Side-chain changes in a nanobody designed against a molybdopterin synthase subunit

The target is the molybdopterin synthase sulfur carrier subunit from Actinomycetes.

Target sequence: MEPVRVRLFAAAREAAGTSETTAEVATLGDLLDDLMRRYEDLGPVLTRCSVLLDGTRTTDRATVIPAGGTVDVLPPFAGG

Starting nanobody, numbered sequentially along the chain: QVQLQESGGGLVQAGGSLRLSCAASGGTSSLFAMAWFRQAPGKAREFAAGIILIVGYKDYEDSVKGRFTISRDNAKNTMYLQMNSLKPEDTAVYYCAAVDEDDYDGSNPLSDFTYWGKGTQVTVSS

Modelled complex:
Amino acid sequence: MEPVRVRLFAAAREAAGTSETTAEVATLGDLLDDLMRRYEDLGPVLTRCSVLLDGTRTTDRATVIPAGGTVDVLPPFAGG
Amino acid sequence: QVQLQESGGGLVQAGGSLRLSCAASGGTSSLFAMAWFRQAPGKAREFAAGIILIVGYKDYEDSVKGRFTISRDNAKNTMYLQMNSLKPEDTAVYYCAAVDEDDYDGSNPLSDFTYWGKGTQVTVSS
Repeated sequence: MEPVRVRLFAAAREAAGTSETTAEVATLGDLLDDLMRRYEDLGPVLTRCSVLLDGTRTTDRATVIPAGGTVDVLPPFAGG
Repeated sequence: QVQLQESGGGLVQAGGSLRLSCAASGGTSSLFAMAWFRQAPGKAREFAAGIILIVGYKDYEDSVKGRFTISRDNAKNTMYLQMNSLKPEDTAVYYCAAVDEDDYDGSNPLSDFTYWGKGTQVTVSS
């Protein structure tokens, strides 16, 4: 299983204490749950973030993350 | 210290187009986001369009979506706003803004952005 690469920006980076991590998960929902479990302060920030899968904004938790996929976590523009 | 210089403003008839440019200079390697804000006469300065530089993610105010396109050239020091199908309501001073990643949290765009240009006037006649 090739791990998912996660990049965390700005407030998400600060909340997690790192700018990059990996996870062994198959779906967006499992990734988000894994991140919230590992990073206690990230949960509240994630509710405000846009999540990009290979550059495309993605919201469906059932979305399958391709092998070697990259997920970017970005705080919103314009107050959310 | 980042410095921003807008250009490309002017007078245009409704339905016309303008392209604004924002040249950035100084310590630009740490910039996370750039954006265009606008301030119509007697109104507050408001977000119009923005781009997250490292990933190319773009967002727009609803009233300009589909008409305005934000972009950045390959040199990475100039941001553009292509404004098509202009309306008299688009009349405003347009400001280029930028922010370092450490200062950006997405809570309030006016307080998140720390570098500002002087503005360029866009006037759309009916």

All structures and changes in binding described here are predictions, not measurements.

The first candidate combines I54→L, G106→P and P109→K. In the nanobody's CDR2, I54 rests on target F9, while in CDR3, G106 grazes target R48, P75, P76 and G79, and P109 lies against target A78. Predicted binding is reduced, and no reliable pose emerges. Removing one proline and adding another may reshape CDR3, though the substitutions cannot be judged separately.

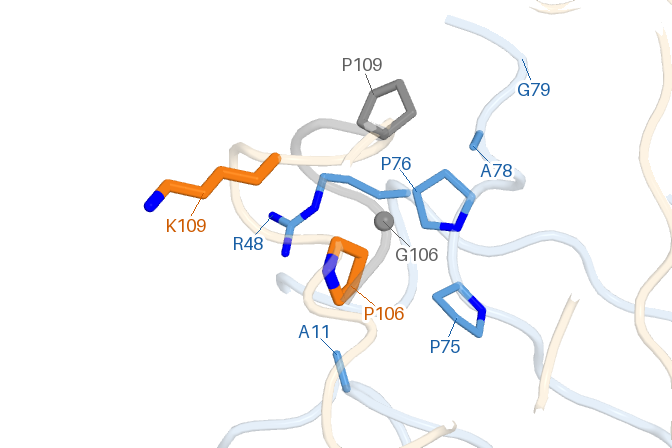
G106→P and P109→K near target R48, P75, P76 and A78, with old side chains gray, new ones orange and target residues blue. Each close-up shows one of several predicted models, with close polar atoms joined by dashes; some don't hold up in repeat predictions, and the text doesn't count them.

Y57→N and G106→S come next, again on the starting design. The nanobody's Y57, in CDR2, covers target L52 and L74, and G106 makes only glancing contact. The pair reduces predicted binding, leaving the complex uncertain. A small polar asparagine would plausibly cover those leucines poorly, but the loss of glycine may also matter.

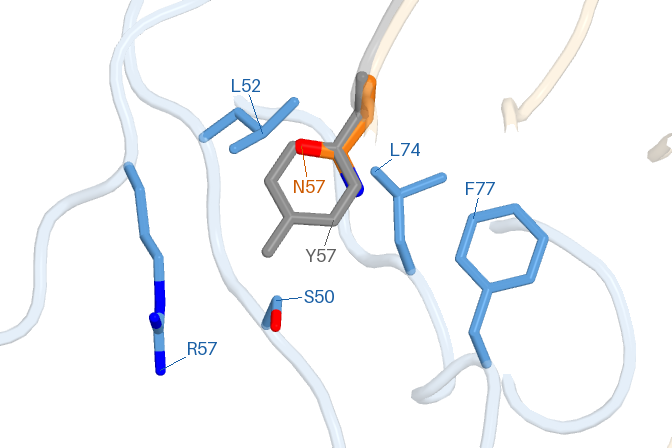
Y57→N with target S50, L52, R57, L74 and F77.

I51→T alters a CDR2 residue that brushes target F77, and S107→G a CDR3 residue that brushes target R48. Predicted binding is essentially unchanged, so the starting design remains the parent. Both replacements stay peripheral, which probably explains the tolerance. Elsewhere, nanobody I52 reaches target L74, and nanobody Y104 loses its hydrogen bond to the target F77 backbone.

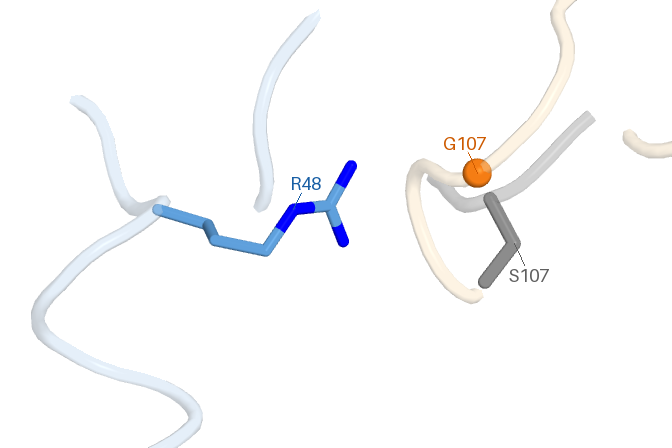
S107→G beside target R48.

G50→K and I52→S both fall in CDR2, where G50 just reaches target F77 and I52 presses against it. Here predicted binding is sharply reduced. There is no dependable model to inspect, but a long charged lysine could crowd the ring while serine withdraws its nonpolar cover.

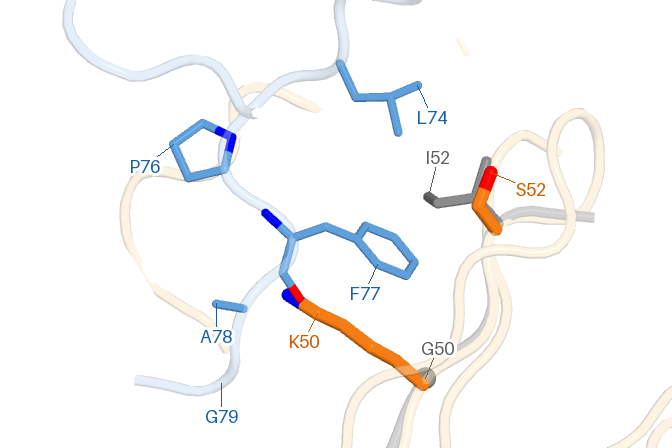
G50→K and I52→S around target L74, P76, F77 and A78.

The next candidate pairs I54→V, at the contact with target F9, with S107→R, at the light contact with target R48. Predicted binding is improved, and both substitutions pass into the new parent. The shorter V54 still rests on F9, and R107 lies along R48 despite their like charges. Arginines can stack, so added contact may offset repulsion, but neither substitution is tested alone.

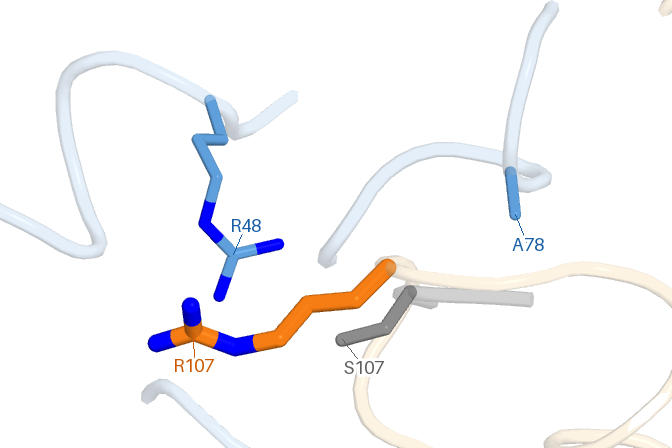
S107→R with target R48 and A78.

Y104→F, D105→T and N108→D all lie in CDR3. Y104 sits against target A10 and P75 and hydrogen-bonds to the target backbone at P76 and F77. D105 holds target R48 through a backbone hydrogen bond and a salt bridge, while N108 has no lasting contact. Together they improve predicted binding and are carried forward. F104 nestles among target A10, P75, P76 and F77 and forms a backbone-to-backbone hydrogen bond with target A11. T105 keeps the backbone bond to R48, nanobody G106 adds another, and D108 stays clear of the target. A snugger nonpolar fit may outweigh the lost hydroxyl bonds and salt bridge.

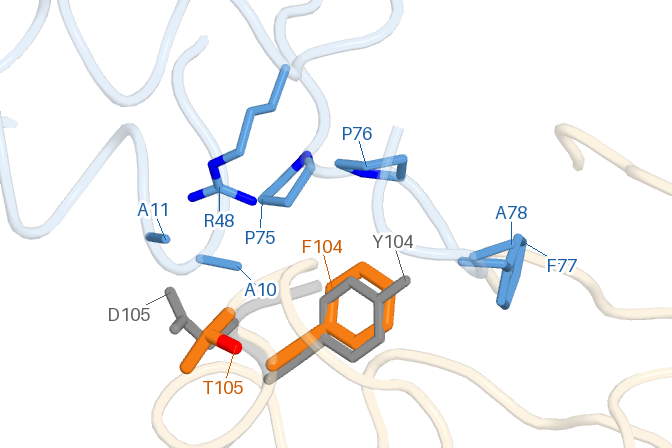
Y104→F and D105→T with target A10, A11, R48 and P75 to A78.

K58→T changes a CDR2 residue with no persistent target contact, and R107→E reverses the charge beside target R48. The result is no appreciable change in predicted binding, and the parent stands. T58 stays off the interface, and E107 only skims target R48 and G79. No salt bridge forms, which suggests that charge matters little at this edge.

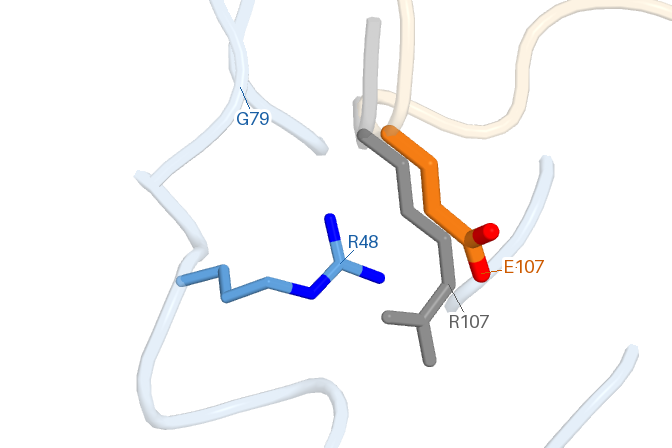
R107→E near target R48 and G79.

I51→V, Y57→G and F104→S each shrink a side chain. I51 grazes target F77, Y57 lies on target L52, R57 and L74, and F104 occupies the site formed by target A10 and P75 to F77. Predicted binding is greatly reduced, with no trustworthy pose. Stripping aromatic rings from both CDR2 and CDR3 probably removes too much contact surface.

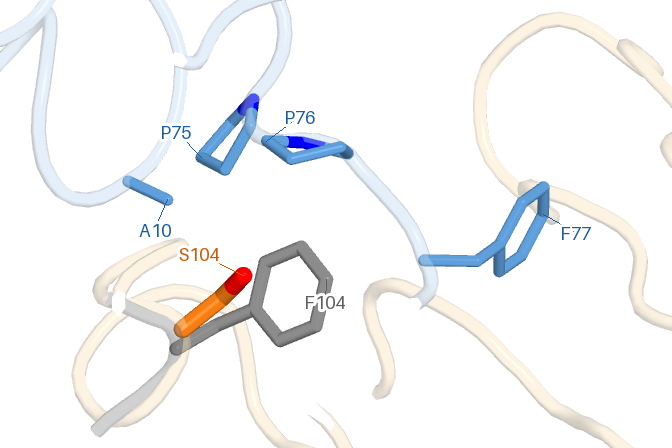
F104→S with target A10, P75, P76 and F77.

Another candidate carries D102→E, F104→D and R107→Y in CDR3. In the parent, D102 forms a salt bridge with target R13, F104 fills its nonpolar site, and R107 neighbors target R48. Predicted binding is reduced. The nanobody shifts: D104 keeps contact with target A10 and pairs with R13, E102 disengages, and Y107 grazes target A11. Nanobody E101 also loses its hydrogen bond to A10 and its close fit against A10 and R13. The relocated salt bridge seems a poor exchange for the ring.

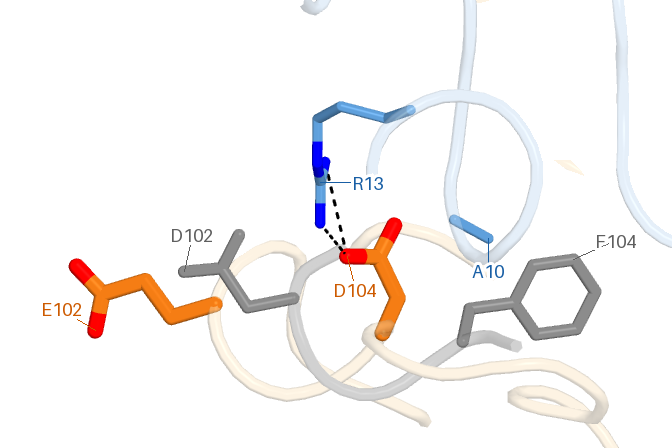
F104→D and D102→E with target A10 and R13, the old binder overlaid on the new pose.

I52→T puts a polar group in a side chain touching target F77, F104→Y returns the hydroxyl near target P76, and L110→D charges a CDR3 position without steady target contact. A large reduction in predicted binding follows. Yet T52 still meets F77, Y104 hydrogen-bonds to the P76 backbone, and D110 stays off the target. The backbone bond from position 104 to target A11 is gone, but the contacts hardly explain so large a drop.

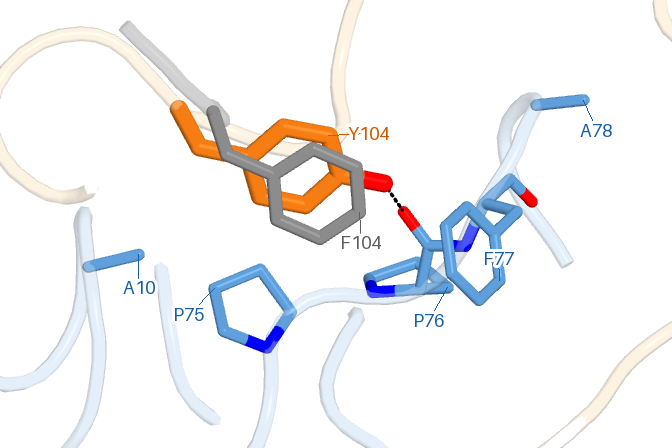
F104→Y with target A10 and P75 to A78.

V55→T, F104→I and R107→K are tried together. V55 in CDR2 contacts target F9, L52 and L74, F104 spans target A10 and P75 to F77, and R107 sits near target R48. This combination leaves predicted binding much reduced. T55 retains L52 but trades F9 and L74 for target D72. I104 reaches only A10 and P75, without the bond to target A11, and K107 makes no stable contact. Nanobody Y57 also leaves L74, so thinner nonpolar coverage is a likely cause.

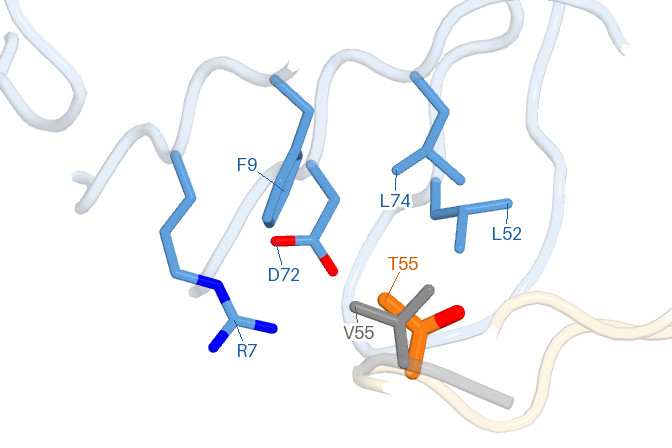
V55→T among target R7, F9, L52, D72 and L74.

F104→Y is then paired with R107→I, altering the ring beside target P75 and the positive charge near target R48. Predicted binding is reduced. I107 lies against R48, and Y104 bonds to the target backbone at P76 and F77, but the backbone bonds from position 104 to target A11 and from G106 to R48 disappear. The hydroxyl may seat the loop less well, although I107 could contribute.

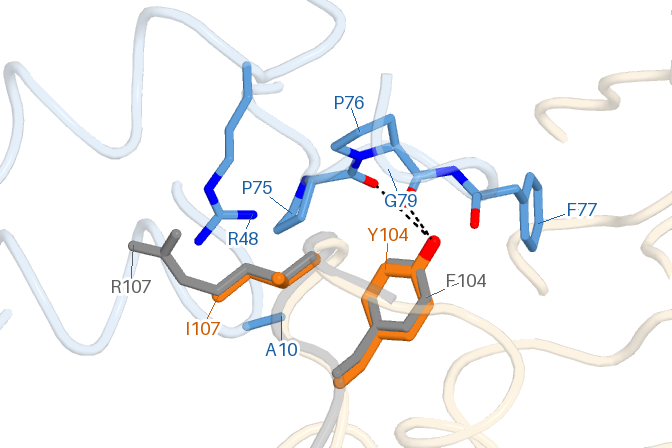
F104→Y and R107→I with target A10, R48, P75, P76 and F77.

I52→V, V55→I and L110→V adjust size while keeping nonpolar character. I52 touches target F77, V55 touches target F9, L52 and L74, and L110 has no regular partner on the target. With these, predicted binding is improved, and the candidate becomes the parent. V52 now contacts both L74 and F77, while I55 only brushes target R7, F9, L52 and D72, and V110 stays away. Nanobody G106 loses its bond to target R48. The fit of V52 may help, but the contacts do not clearly account for the gain.

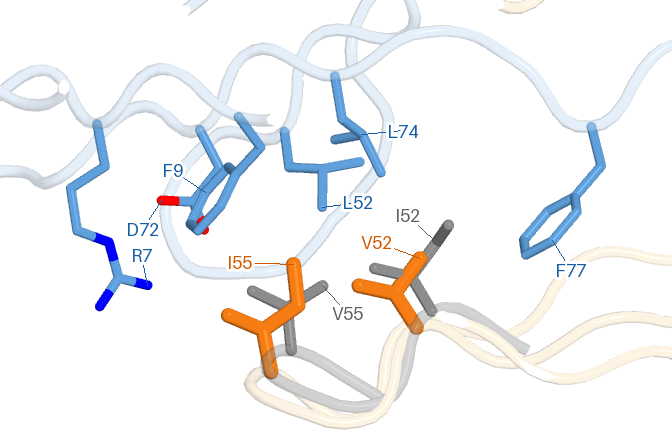
V55→I and I52→V with target R7, F9, L52, D72, L74 and F77.

F104→Y and T105→D restore the starting residues where F104 meets target A10, P75 and F77 and T105 bonds through its backbone to target R48. The reversion reduces predicted binding. D105 regains the salt bridge, and Y104 bonds to the target backbone at A11, P76 and F77, though it no longer rests against F77. Since the A11 bond survives, its loss cannot be the general explanation for tyrosine's showing. F104 and T105 are favored as a pair, even with fewer polar links.

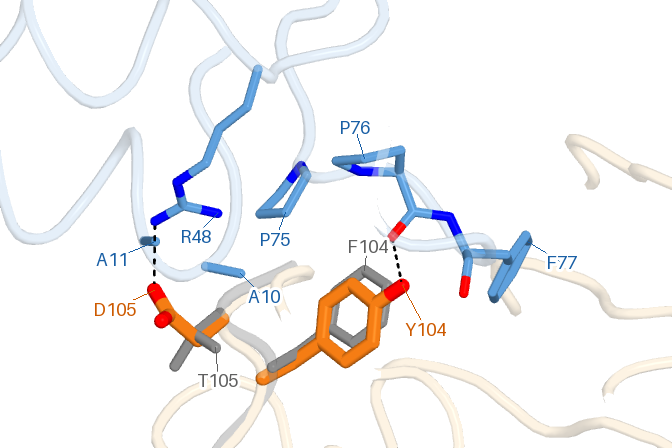
F104→Y and T105→D with target A10, A11, R48 and P75 to F77.

F32→I, Y57→F and F104→M each change an aromatic residue. F32 in CDR1 covers target F9 and A10, Y57 rests on target L52 and hydrogen-bonds to target R57, and F104 also borders A10. Predicted binding is again reduced. I32 keeps only F9, F57 keeps only L52, and M104 holds target A11, P75 and F77 but leaves A10. Uncovering A10 and losing the bond to R57 are both plausible costs.

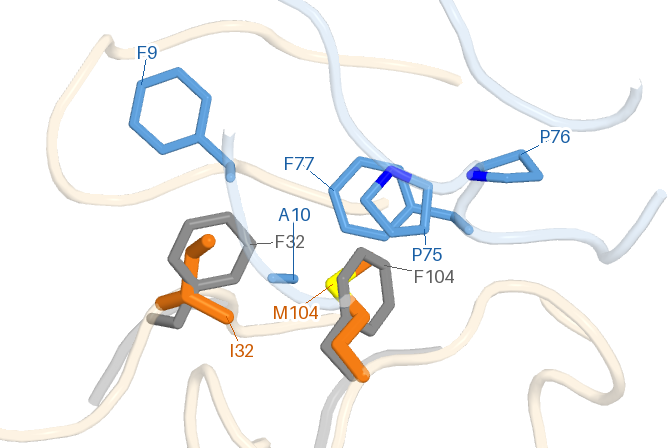
F104→M and F32→I with target F9, A10, P75, P76 and F77.

V52→M and F113→W enlarge side chains that touch target F77, from CDR2 and CDR3 respectively, and D102→Q neutralizes a partner of target R13. Predicted binding is strongly reduced. M52 and W113 keep their contacts, but nanobody A33 loses F77, possibly through crowding. Q102 merely grazes target E14, and nanobody E101 no longer lies against R13, so a weaker hold on that arginine may share responsibility.

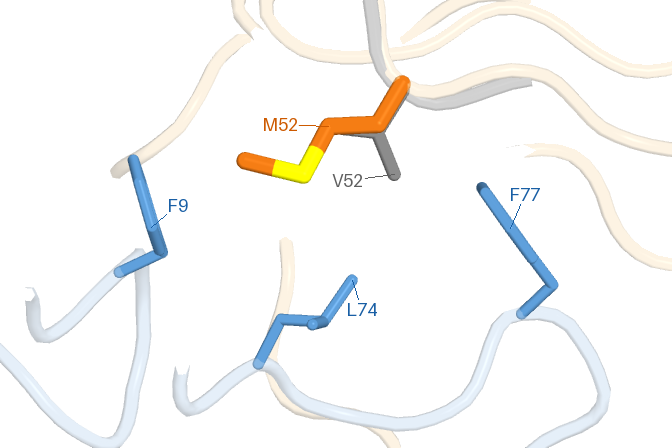
V52→M with target F9, L74 and F77.

Y57→I, F104→L and F113→L exchange rings for branched side chains. Y57 engages target L52 and R57, while F104 and F113 both contact target F77. The exchange greatly reduces predicted binding, and the pose cannot be placed with confidence. Nonpolar character alone seems insufficient, with the breadth of at least one ring probably needed.

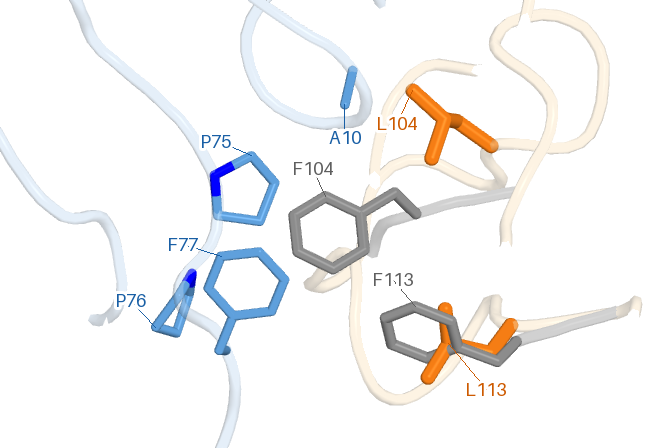
F104→L and F113→L with target A10, P75, P76 and F77, the variant overlaid on the earlier pose.

A33→L in CDR1 and G50→P in CDR2 enlarge small residues bordering target F77, and T105→H changes the residue whose backbone bonds to target R48. Predicted binding is reduced by a wide margin. L33 and P50 both press on F77, but nanobody F113 loses it, H105 disengages, and nanobody F104 loses target A10 and A11. Extra bulk around F77 may displace CDR3, as might the histidine itself.

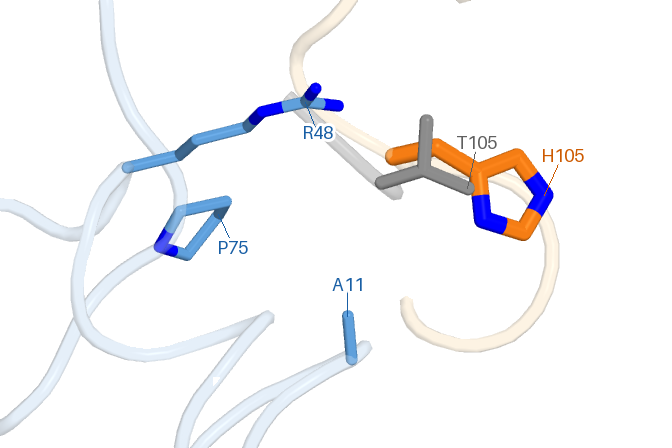
T105→H with target A11, R48 and P75.

The best design overall is the parent produced by I52→V, V55→I and L110→V, which also carries I54→V, Y104→F, D105→T, S107→R and N108→D. Its modelled interface is confident, and its predicted binding is greatly improved over the start.

Final nanobody: QVQLQESGGGLVQAGGSLRLSCAASGGTSSLFAMAWFRQAPGKAREFAAGIVLVIGYKDYEDSVKGRFTISRDNAKNTMYLQMNSLKPEDTAVYYCAAVDEDDFTGRDPVSDFTYWGKGTQVTVSS

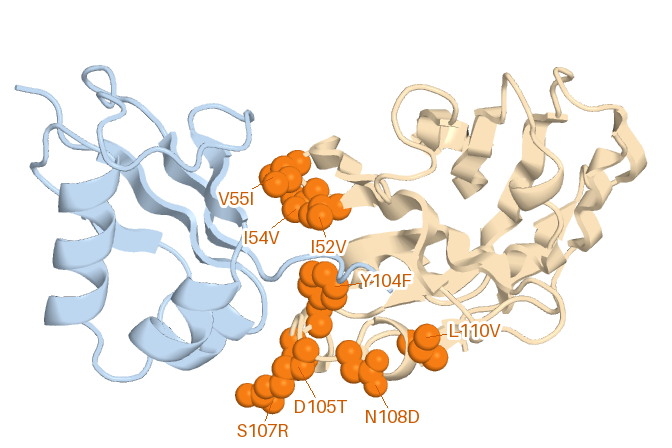
The final complex, with the target pale blue, the nanobody pale orange and side chains that differ from the start as orange spheres.

The predictions favor a close, largely nonpolar enclosure for target F77, built from nanobody A33, V52, F104, F113, framework F47 and D59, with G50 left small. Phenylalanine is the preferred residue at 104, where it also meets target A10 and P75. On the neighboring surface, they favor aromatic F32 over target F9 and A10, aliphatic residues at 54 and 55, and tyrosine at 57 to cover target L52 and bond to target R57.

The favored polar contacts are acidic E101 and D102 against target R13, acidic D59 against target R57, and a backbone bond from T105 to target R48. Adding a salt bridge to R48 shows no predicted benefit. Because substitutions always come in groups, these preferences are inferences. They argue against removing the aromatic rings, adding bulk or polarity around target F77, disturbing the acids at target R13, and trading a close nonpolar fit for extra hydrogen bonds.